# Editing a minibinder against a Nakamurella DUF4440 protein

The starting design was a 69-residue minibinder with three helices, and its target was a DUF4440 domain-containing protein from Nakamurella.

Target sequence: MIDEDLVRAADDRRTAAMVAGDLVALRELIADDCRYVHSTGVSDTKDSYLATIESGALAYTWIRTAEHVVIPAGDALLVQHEMRAELVLHGVPKPYRSRAVAVWRSSAGGPRLIYFQATALPVDHALPA

Starting binder sequence: SNDTPEQKKARKQLKSIREAYEKKKNRAFMKGKRKEIERKQKIAEKYIDDGASPDKVRNILSEILDLMY

A model of the two together, with the target as the first chain:
């Protein structure tokens, strides 16, 4: 049975790694066959998502998540949350808000992200000047 | 080149955006957007060449990205 506390900690590490640009942590947290669907509907593989971070095309200045709902589904846990962030896309700061689901499955080295999908929400926060 | 540090940064940003656009432009979600994106790329280049304020350059680049992503 997958441990909810470990999944919550893994999701926290995922967002911290995104802000830090920590590719080693992200490679460990994301399953090799993961599908990552952005709020625009663009679908990335693990490798294509990480390449956007490695190249510097996509970075995160800060991320806040809230309103977490954990839904068990067999040997996986779905974590729904609301995300607010500042992205830096090709060096351009952009505000970001979505509601998303992250799907986590147990593995020998801890939980692994096997699916992520976001739905865009209207932005309700200002970027710093 | 006599570019300022801000102009050099902006040219690098625009170059990166153009390269990503060229990889994406034939994807279905780009249909109907190409002419406007290309028009805004030309405006961005002119703003950079003219030494426009960082805010003005950032805004036009953000508009391009809104169409691409």

All structures and effects on binding described here were computed rather than measured.

The binder sat against the target's Leu89 to Lys94 stretch, where a short loop joins two strands. From helix 1, Gln13 hydrogen-bonded to the backbone of target Gly91, while Ser16 and Ile17 rested against target His90, the serine also hydrogen-bonding to it. Phe29, in helix 2, leaned on target Val42.

From helix 3, Leu61 met target Val92, and Leu65 lay across target Leu89, His90, Val92 and Lys94. That lysine also formed a hydrogen bond with binder Ser62 and a salt bridge with binder Asp66. The binder's last residue, Tyr69, packed against target Leu89 and His90, and hydrogen-bonded to the histidine and, through its backbone, to target Thr40.

Round 1. For Q13N+I17N+S62I, the prediction was a large setback from the starting design. The edits shortened the amide that reached target Gly91, put a polar group in place of the hydrocarbon against target His90, and removed the hydroxyl bonded to target Lys94. The variant could not be placed reliably, so its contacts were unknown, and no single edit could be blamed. The starting sequence remained the working design.

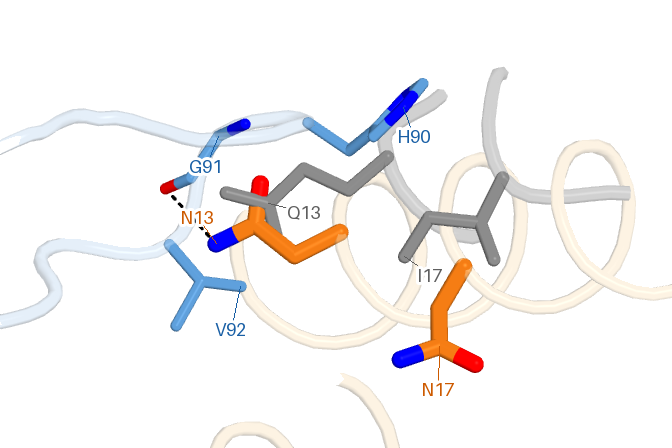
Q13N+I17N near target His90, Gly91 and Val92, with old side chains in gray, new ones in orange and target residues in blue. In every panel, a dashed line is a polar contact in that particular model; only those that persist from model to model count as bonds in the text.

Round 2. The R39E variant was assessed next, and its predicted binding was on par with that of the working design. Neither arginine nor glutamate at this helix 2 position kept up a contact with the target, which probably explains why reversing the charge mattered so little. The edit was not kept.

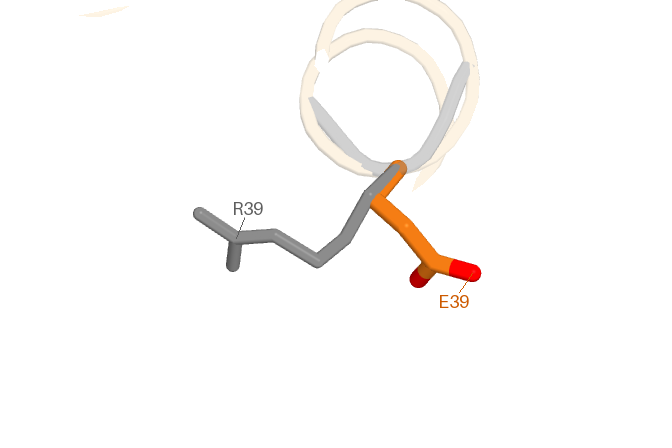
R39E, with the old binder laid onto the new pose and no target residue near enough to draw.

Round 3. The S62I edit boosted predicted affinity for the target. Binder position 62 traded its hydrogen bond to target Lys94 for packing against the same residue, while binder Leu65 gave up its contact there. Lysine carries a long hydrocarbon stem beneath its charge, and covering that stem may have been worth more than a hydrogen bond that water could also supply. S62I entered the working design, and its result suggested that the round 1 setback involved one or both asparagines.

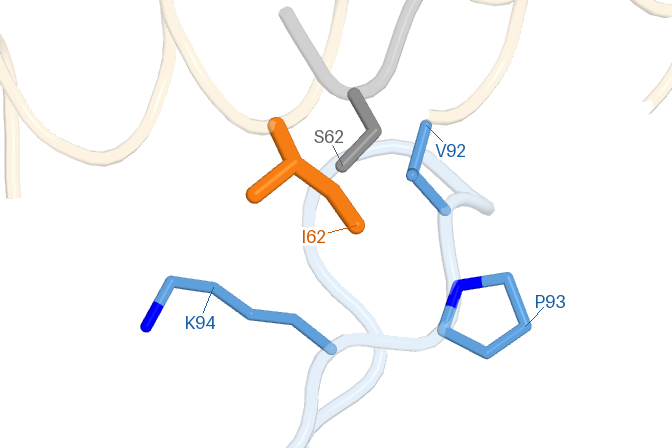
S62I beside target Val92, Pro93 and Lys94.

Round 4. The R58Y+L65A+M68R variant underperformed the working design in modelled binding. Two marginal helix 3 positions gained contacts: Tyr58 packed against target Val92 and Pro93 and bonded to the proline's backbone, while Arg68 hydrogen-bonded to target His38 and lay against Thr40. However, binder Ala65 only grazed the target where leucine had covered Leu89 and Val92. The pose shifted, bringing binder Ile62 onto target Val92 but costing Phe29 its contact with target Val42, and Tyr69 its contacts with target Thr40 and Leu89. Losing the central leucine may have outweighed the gains, though it was not tested alone. All three edits were dropped.

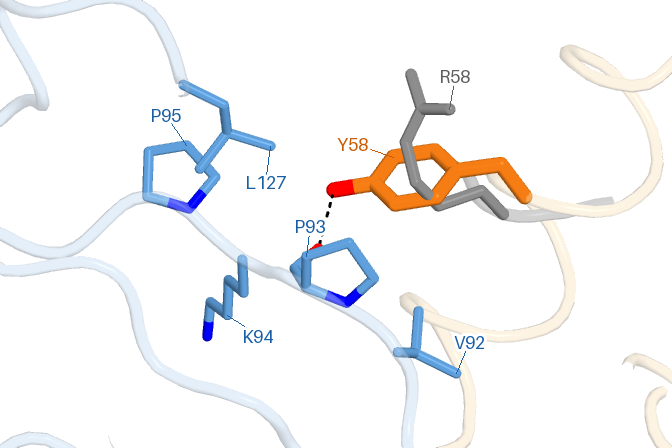
R58Y with target Val92, Pro93, Lys94, Pro95 and Leu127.

Round 5. The predicted consequence of S16L was greatly weakened binding. Leucine still packed against target His90, and binder Ala20 now did too, but the serine's hydrogen bond was gone. Extra nonpolar contact apparently could not replace a small hydroxyl suited to the histidine's polar ring. The binder kept Ser16.

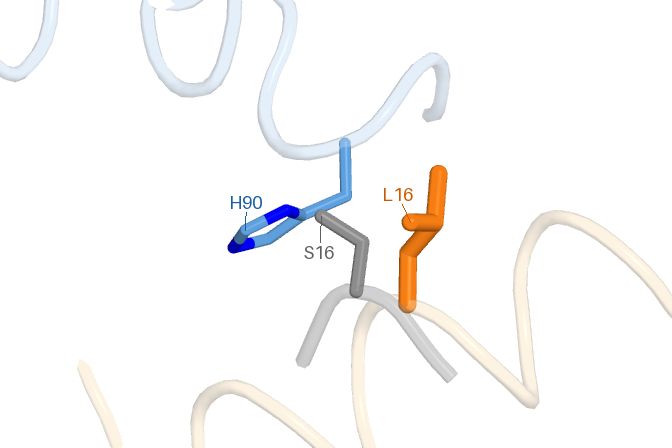
S16L next to target His90.

Round 6. Per the model, binding after R27L+K33R+D66N moved sharply upward from the working design. Binder position 27, in a loop, had no lasting target contact before or after, and Arg33 in helix 2 only brushed target Val42, where lysine had made no steady contact. Binder Asn66 replaced the salt bridge to target Lys94 with a hydrogen bond and also packed against target Thr40. Elsewhere, binder Leu65 settled onto target His90 and binder Tyr69 reached target Thr52. A neutral amide is cheaper to bury than a carboxylate and may have let helix 3 seat better, but the credit could not be divided. All three edits joined S62I in the working design.

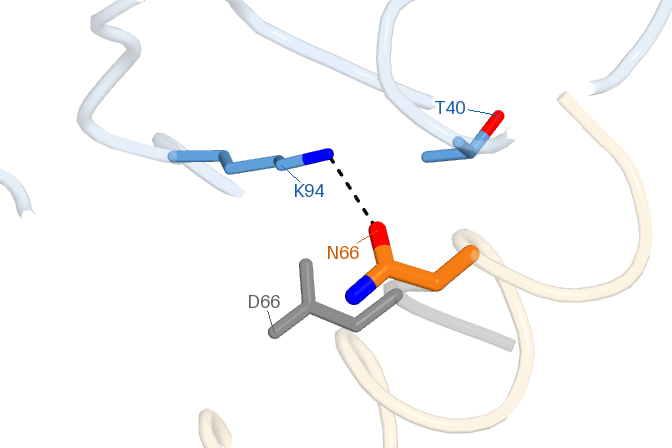
D66N with target Thr40 and Lys94.

Round 7. For A20T, the computed result was a large setback. This helix 1 alanine had only skimmed target His90, whereas threonine packed against it. Binder Arg33 gained a hydrogen bond to the backbone of target Thr40, but Leu65 lost target His90 and Tyr69 lost target Thr52. The branched side chain probably crowded the histidine, and threonine also suits a helix less well. The edit was discarded.

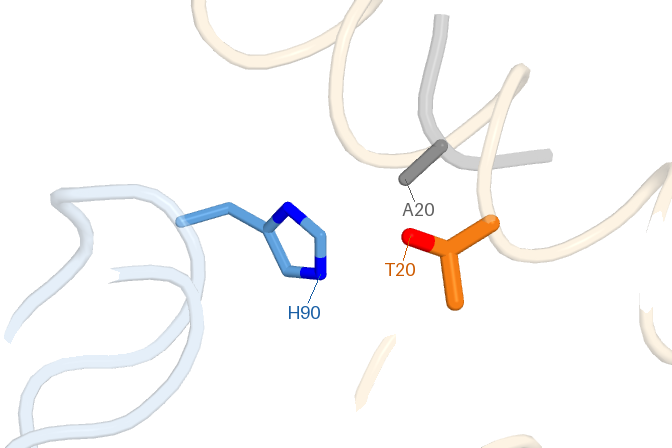
A20T beside target His90.

Round 8. With S16H, binding was predicted to be far weaker than that of the working design. The new ring made only faint contact with target His90 and no hydrogen bond, and binder Leu65 lost its packing there too. Histidine can form hydrogen bonds, but was probably too bulky to do so from the serine's position. Serine stayed.

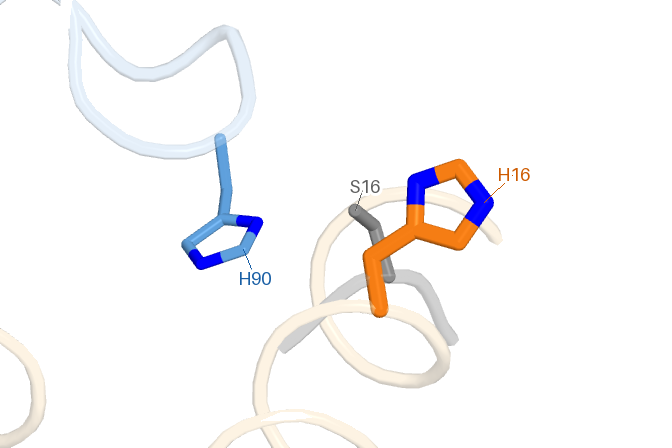
S16H with target His90.

Round 9. The R58Y+L65Q+N66R edits severely compromised predicted affinity. Besides changing the binder's peripheral Arg58, they put a polar amide where leucine had covered target Leu89, His90 and Val92, and a positive charge where asparagine had bonded to target Lys94. Lost hydrophobic packing and charge repulsion were both plausible causes, but there was no dependable pose in which to check them. None of the edits was kept.

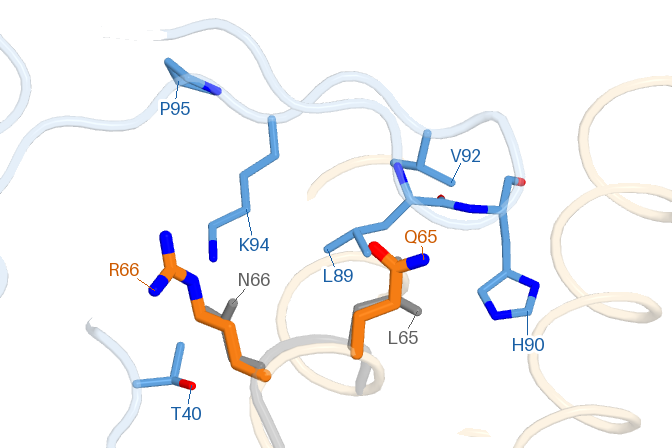
L65Q+N66R laid onto the earlier design's pose, with target Thr40, Leu89, His90, Val92 and Lys94.

Round 10. Modelled binding of R33Q+I62V+Y69N fell far short of the working design. Binder Gln33 lost the arginine's slight touch on target Val42, while Val62 still packed against target Lys94. Binder Asn69 held target Thr40 through backbone hydrogen bonds but lacked the tyrosine's contacts with target Thr52, Leu89 and His90, and binder Leu65 also came off that histidine. The missing ring seemed the likeliest cause, although the three edits were tested, and rejected, together.

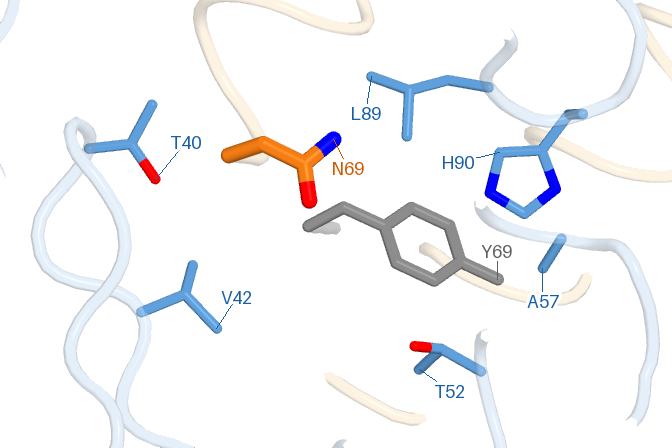
Y69N among target Thr40, Val42, Thr52, Ala57, Leu89 and His90.

Round 11. The expected consequence of A20V+I62N+L67M was much weaker binding. Binder Val20 pressed against target His90, as threonine had in round 7. Binder Asn62 kept the packing on target Lys94 and added a hydrogen bond to the backbone of target Pro93, while Met67 in helix 3 lost a glancing contact with target Val42. Crowding at position 20 would fit both rounds, though the other edits may have contributed. The working design was unchanged.

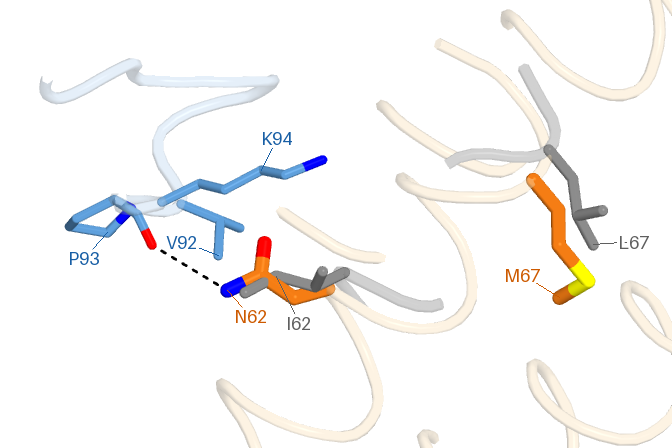
I62N+L67M with target Val92, Pro93 and Lys94.

Round 12. Per the model, Y69P moved binding steeply downward. Proline found target Val42 but gave up the tyrosine's packing against target Thr52, Leu89 and His90, along with both hydrogen bonds. Binder Leu65 again lost target His90. Proline has little reach, no hydroxyl and no backbone NH, so this single edit supported the idea that the terminal tyrosine served as an anchor. Tyrosine was retained.

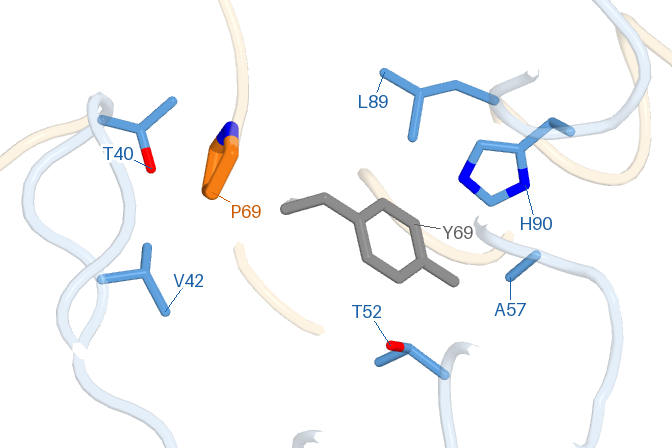
Y69P with target Thr40, Val42, Thr52, Ala57, Leu89 and His90.

Round 13. Q13N+F29T+Y69L amounted to a large predicted setback. Binder Asn13 kept the hydrogen bond to target Gly91 and packed against both it and Val92, but Thr29 lost the phenylalanine's contact with target Val42. Binder Leu69 held target Thr40 and Leu89 without reaching Thr52 or His90. Hydrophobicity alone may not suffice at the terminus, though two aromatic rings were removed at once and their effects could not be separated. The edits were set aside.

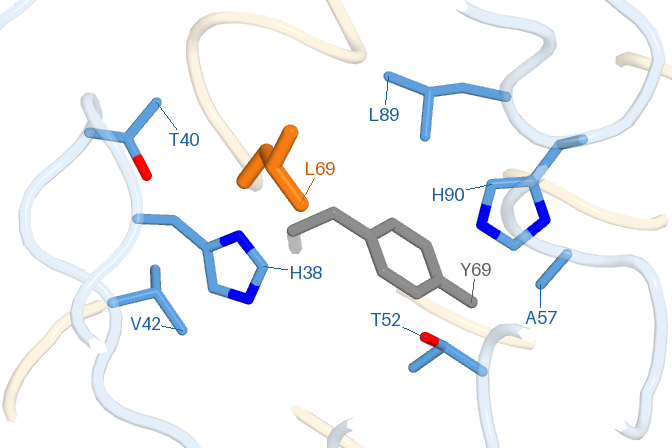
Y69L near target His38, Thr40, Val42, Thr52, Leu89 and His90.

Round 14. When S16Q was assessed, its computed binding was far weaker than that of the working design. Glutamine hardly met target His90, the serine's hydrogen bond disappeared, and binder Leu65 lost the same histidine. New contacts from binder Arg33 to the backbone of target Thr40 and from binder Ile62 to target Val92 did not compensate. Even a flexible polar side chain seemed too long here, and serine remained.

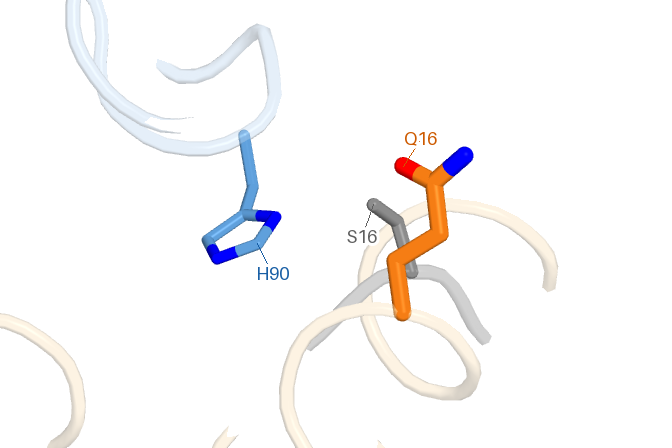
S16Q alongside target His90.

Round 15. The L65F edit compromised predicted affinity. Phenylalanine covered the same target residues as leucine, Leu89, His90 and Val92, but binder Gln13 lost target Gly91 and Val92, and binder Leu61 lost the valine too. Farther away, binder Phe29 gained packing on target Ser43, and Arg33 bonded to the backbone of target Thr40. The larger ring may have propped its neighbors away from the target, and it was not adopted.

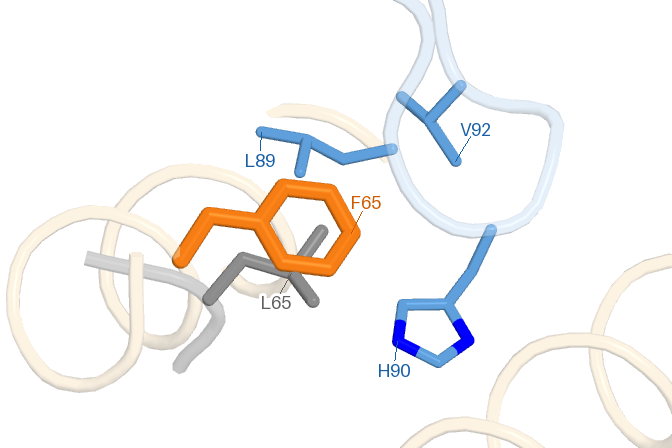
L65F against target Leu89, His90 and Val92.

Round 16. The R58N+M68K+Y69P variant trailed the working design by a wide margin in predicted binding. Binder Arg58 and Met68 had made only fringe contacts, and the variant gave no trustworthy pose from which to read new ones. Y69P had been very costly alone in round 12 and could have accounted for the result. Nothing was carried forward.

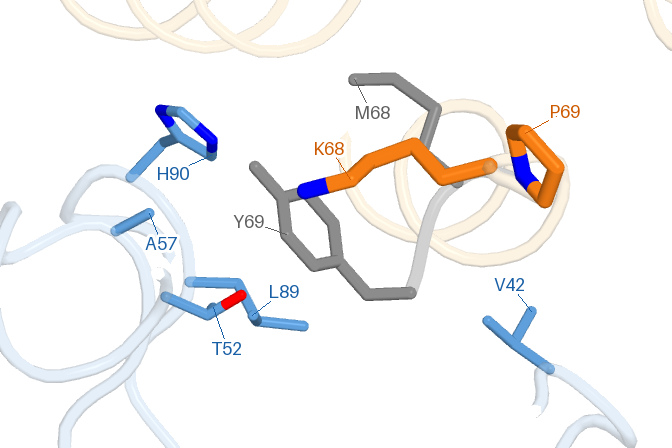
Y69P+M68K laid onto the earlier design's pose, with target Val42, Thr52, Ala57, Leu89 and His90.

Round 17. The modelled consequence of S16L+I17T+L61I was severely weakened binding. Binder Leu16 and Thr17 only grazed target His90, where their predecessors had packed, and Ile61 lost target Val92. Binder Gln13 moved its hydrogen bond from the backbone of target Gly91 to that of His90 and left Val92, while binder Ile62 left target Lys94. Binder Arg33 and Arg58 picked up target Thr40 and Val92, respectively. Since S16L alone had caused a large predicted loss, the cost of the other two edits remained uncertain. All were dropped.

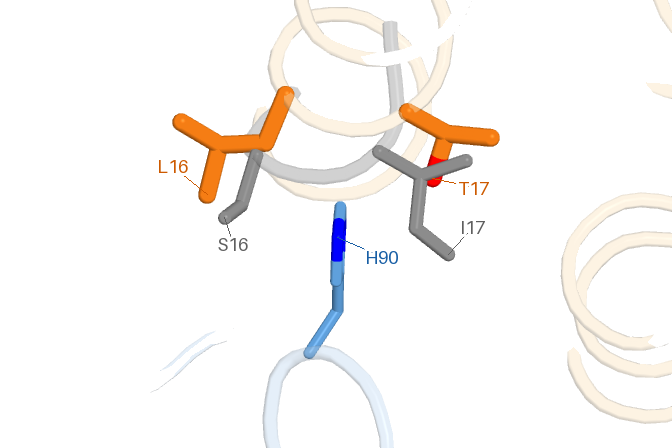
S16L+I17T beside target His90.

Round 18. Per the model, binding after L61N+L67E+Y69D moved far below that of the working design. The edits put a polar residue where leucine had met target Val92, an acid near target Val42, and another acid in place of the terminal tyrosine. Such groups are costly to bury against nonpolar surfaces, but without a reliable pose that explanation stayed tentative. The edits were not kept.

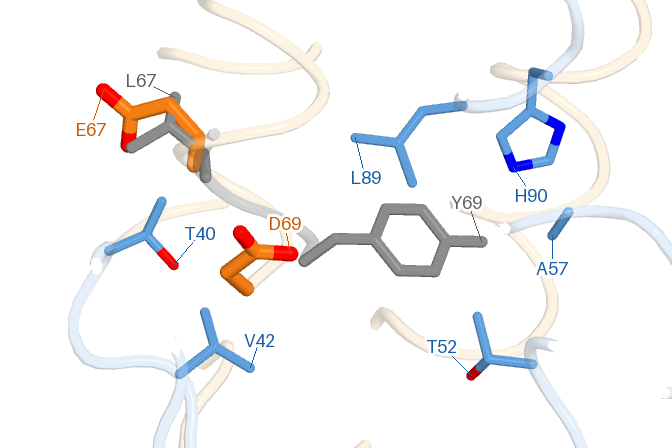
Y69D+L67E laid onto the earlier design's pose, with target Thr40, Val42, Thr52, Leu89 and His90.

The best design overall was the one from round 6, carrying R27L+K33R+S62I+D66N. Its interface was modelled with confidence, and its predicted binding was far better than that of the starting design.

Final binder sequence: SNDTPEQKKARKQLKSIREAYEKKKNLAFMKGRRKEIERKQKIAEKYIDDGASPDKVRNILIEILNLMY

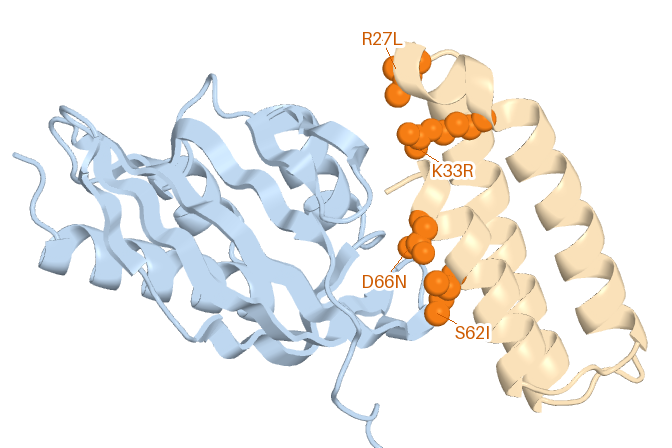
The whole final complex, with the target in pale blue, the binder in pale orange and the side chains changed from the start as orange spheres.

Taken together, the predictions favored a binder that surrounded target His90 with closely fitted side chains. Binder position 16 called for a small hydrogen-bonding serine, position 20 for alanine over threonine, position 65 for leucine over phenylalanine, and position 69 for a tyrosine that combined packing with hydrogen bonds. Around these, the binder's Gln13 bonded to the target backbone, and its hydrophobic Ile17, Phe29 and Leu61 covered target His90, Val42 and Val92, respectively, though none of those four was edited alone. Beside target Lys94, the predictions preferred isoleucine to serine at binder position 62, and favored neutral Asn66 as part of a set with Leu27 and Arg33.

They disfavored enlarging binder positions 16 or 20, replacing the terminal tyrosine, and adding bulk at position 65, as well as combinations that shrank that leucine or made the hydrophobic contacts polar. New contacts at the rim did not make up for disturbing the fit around the target's Leu89 to Val92 stretch.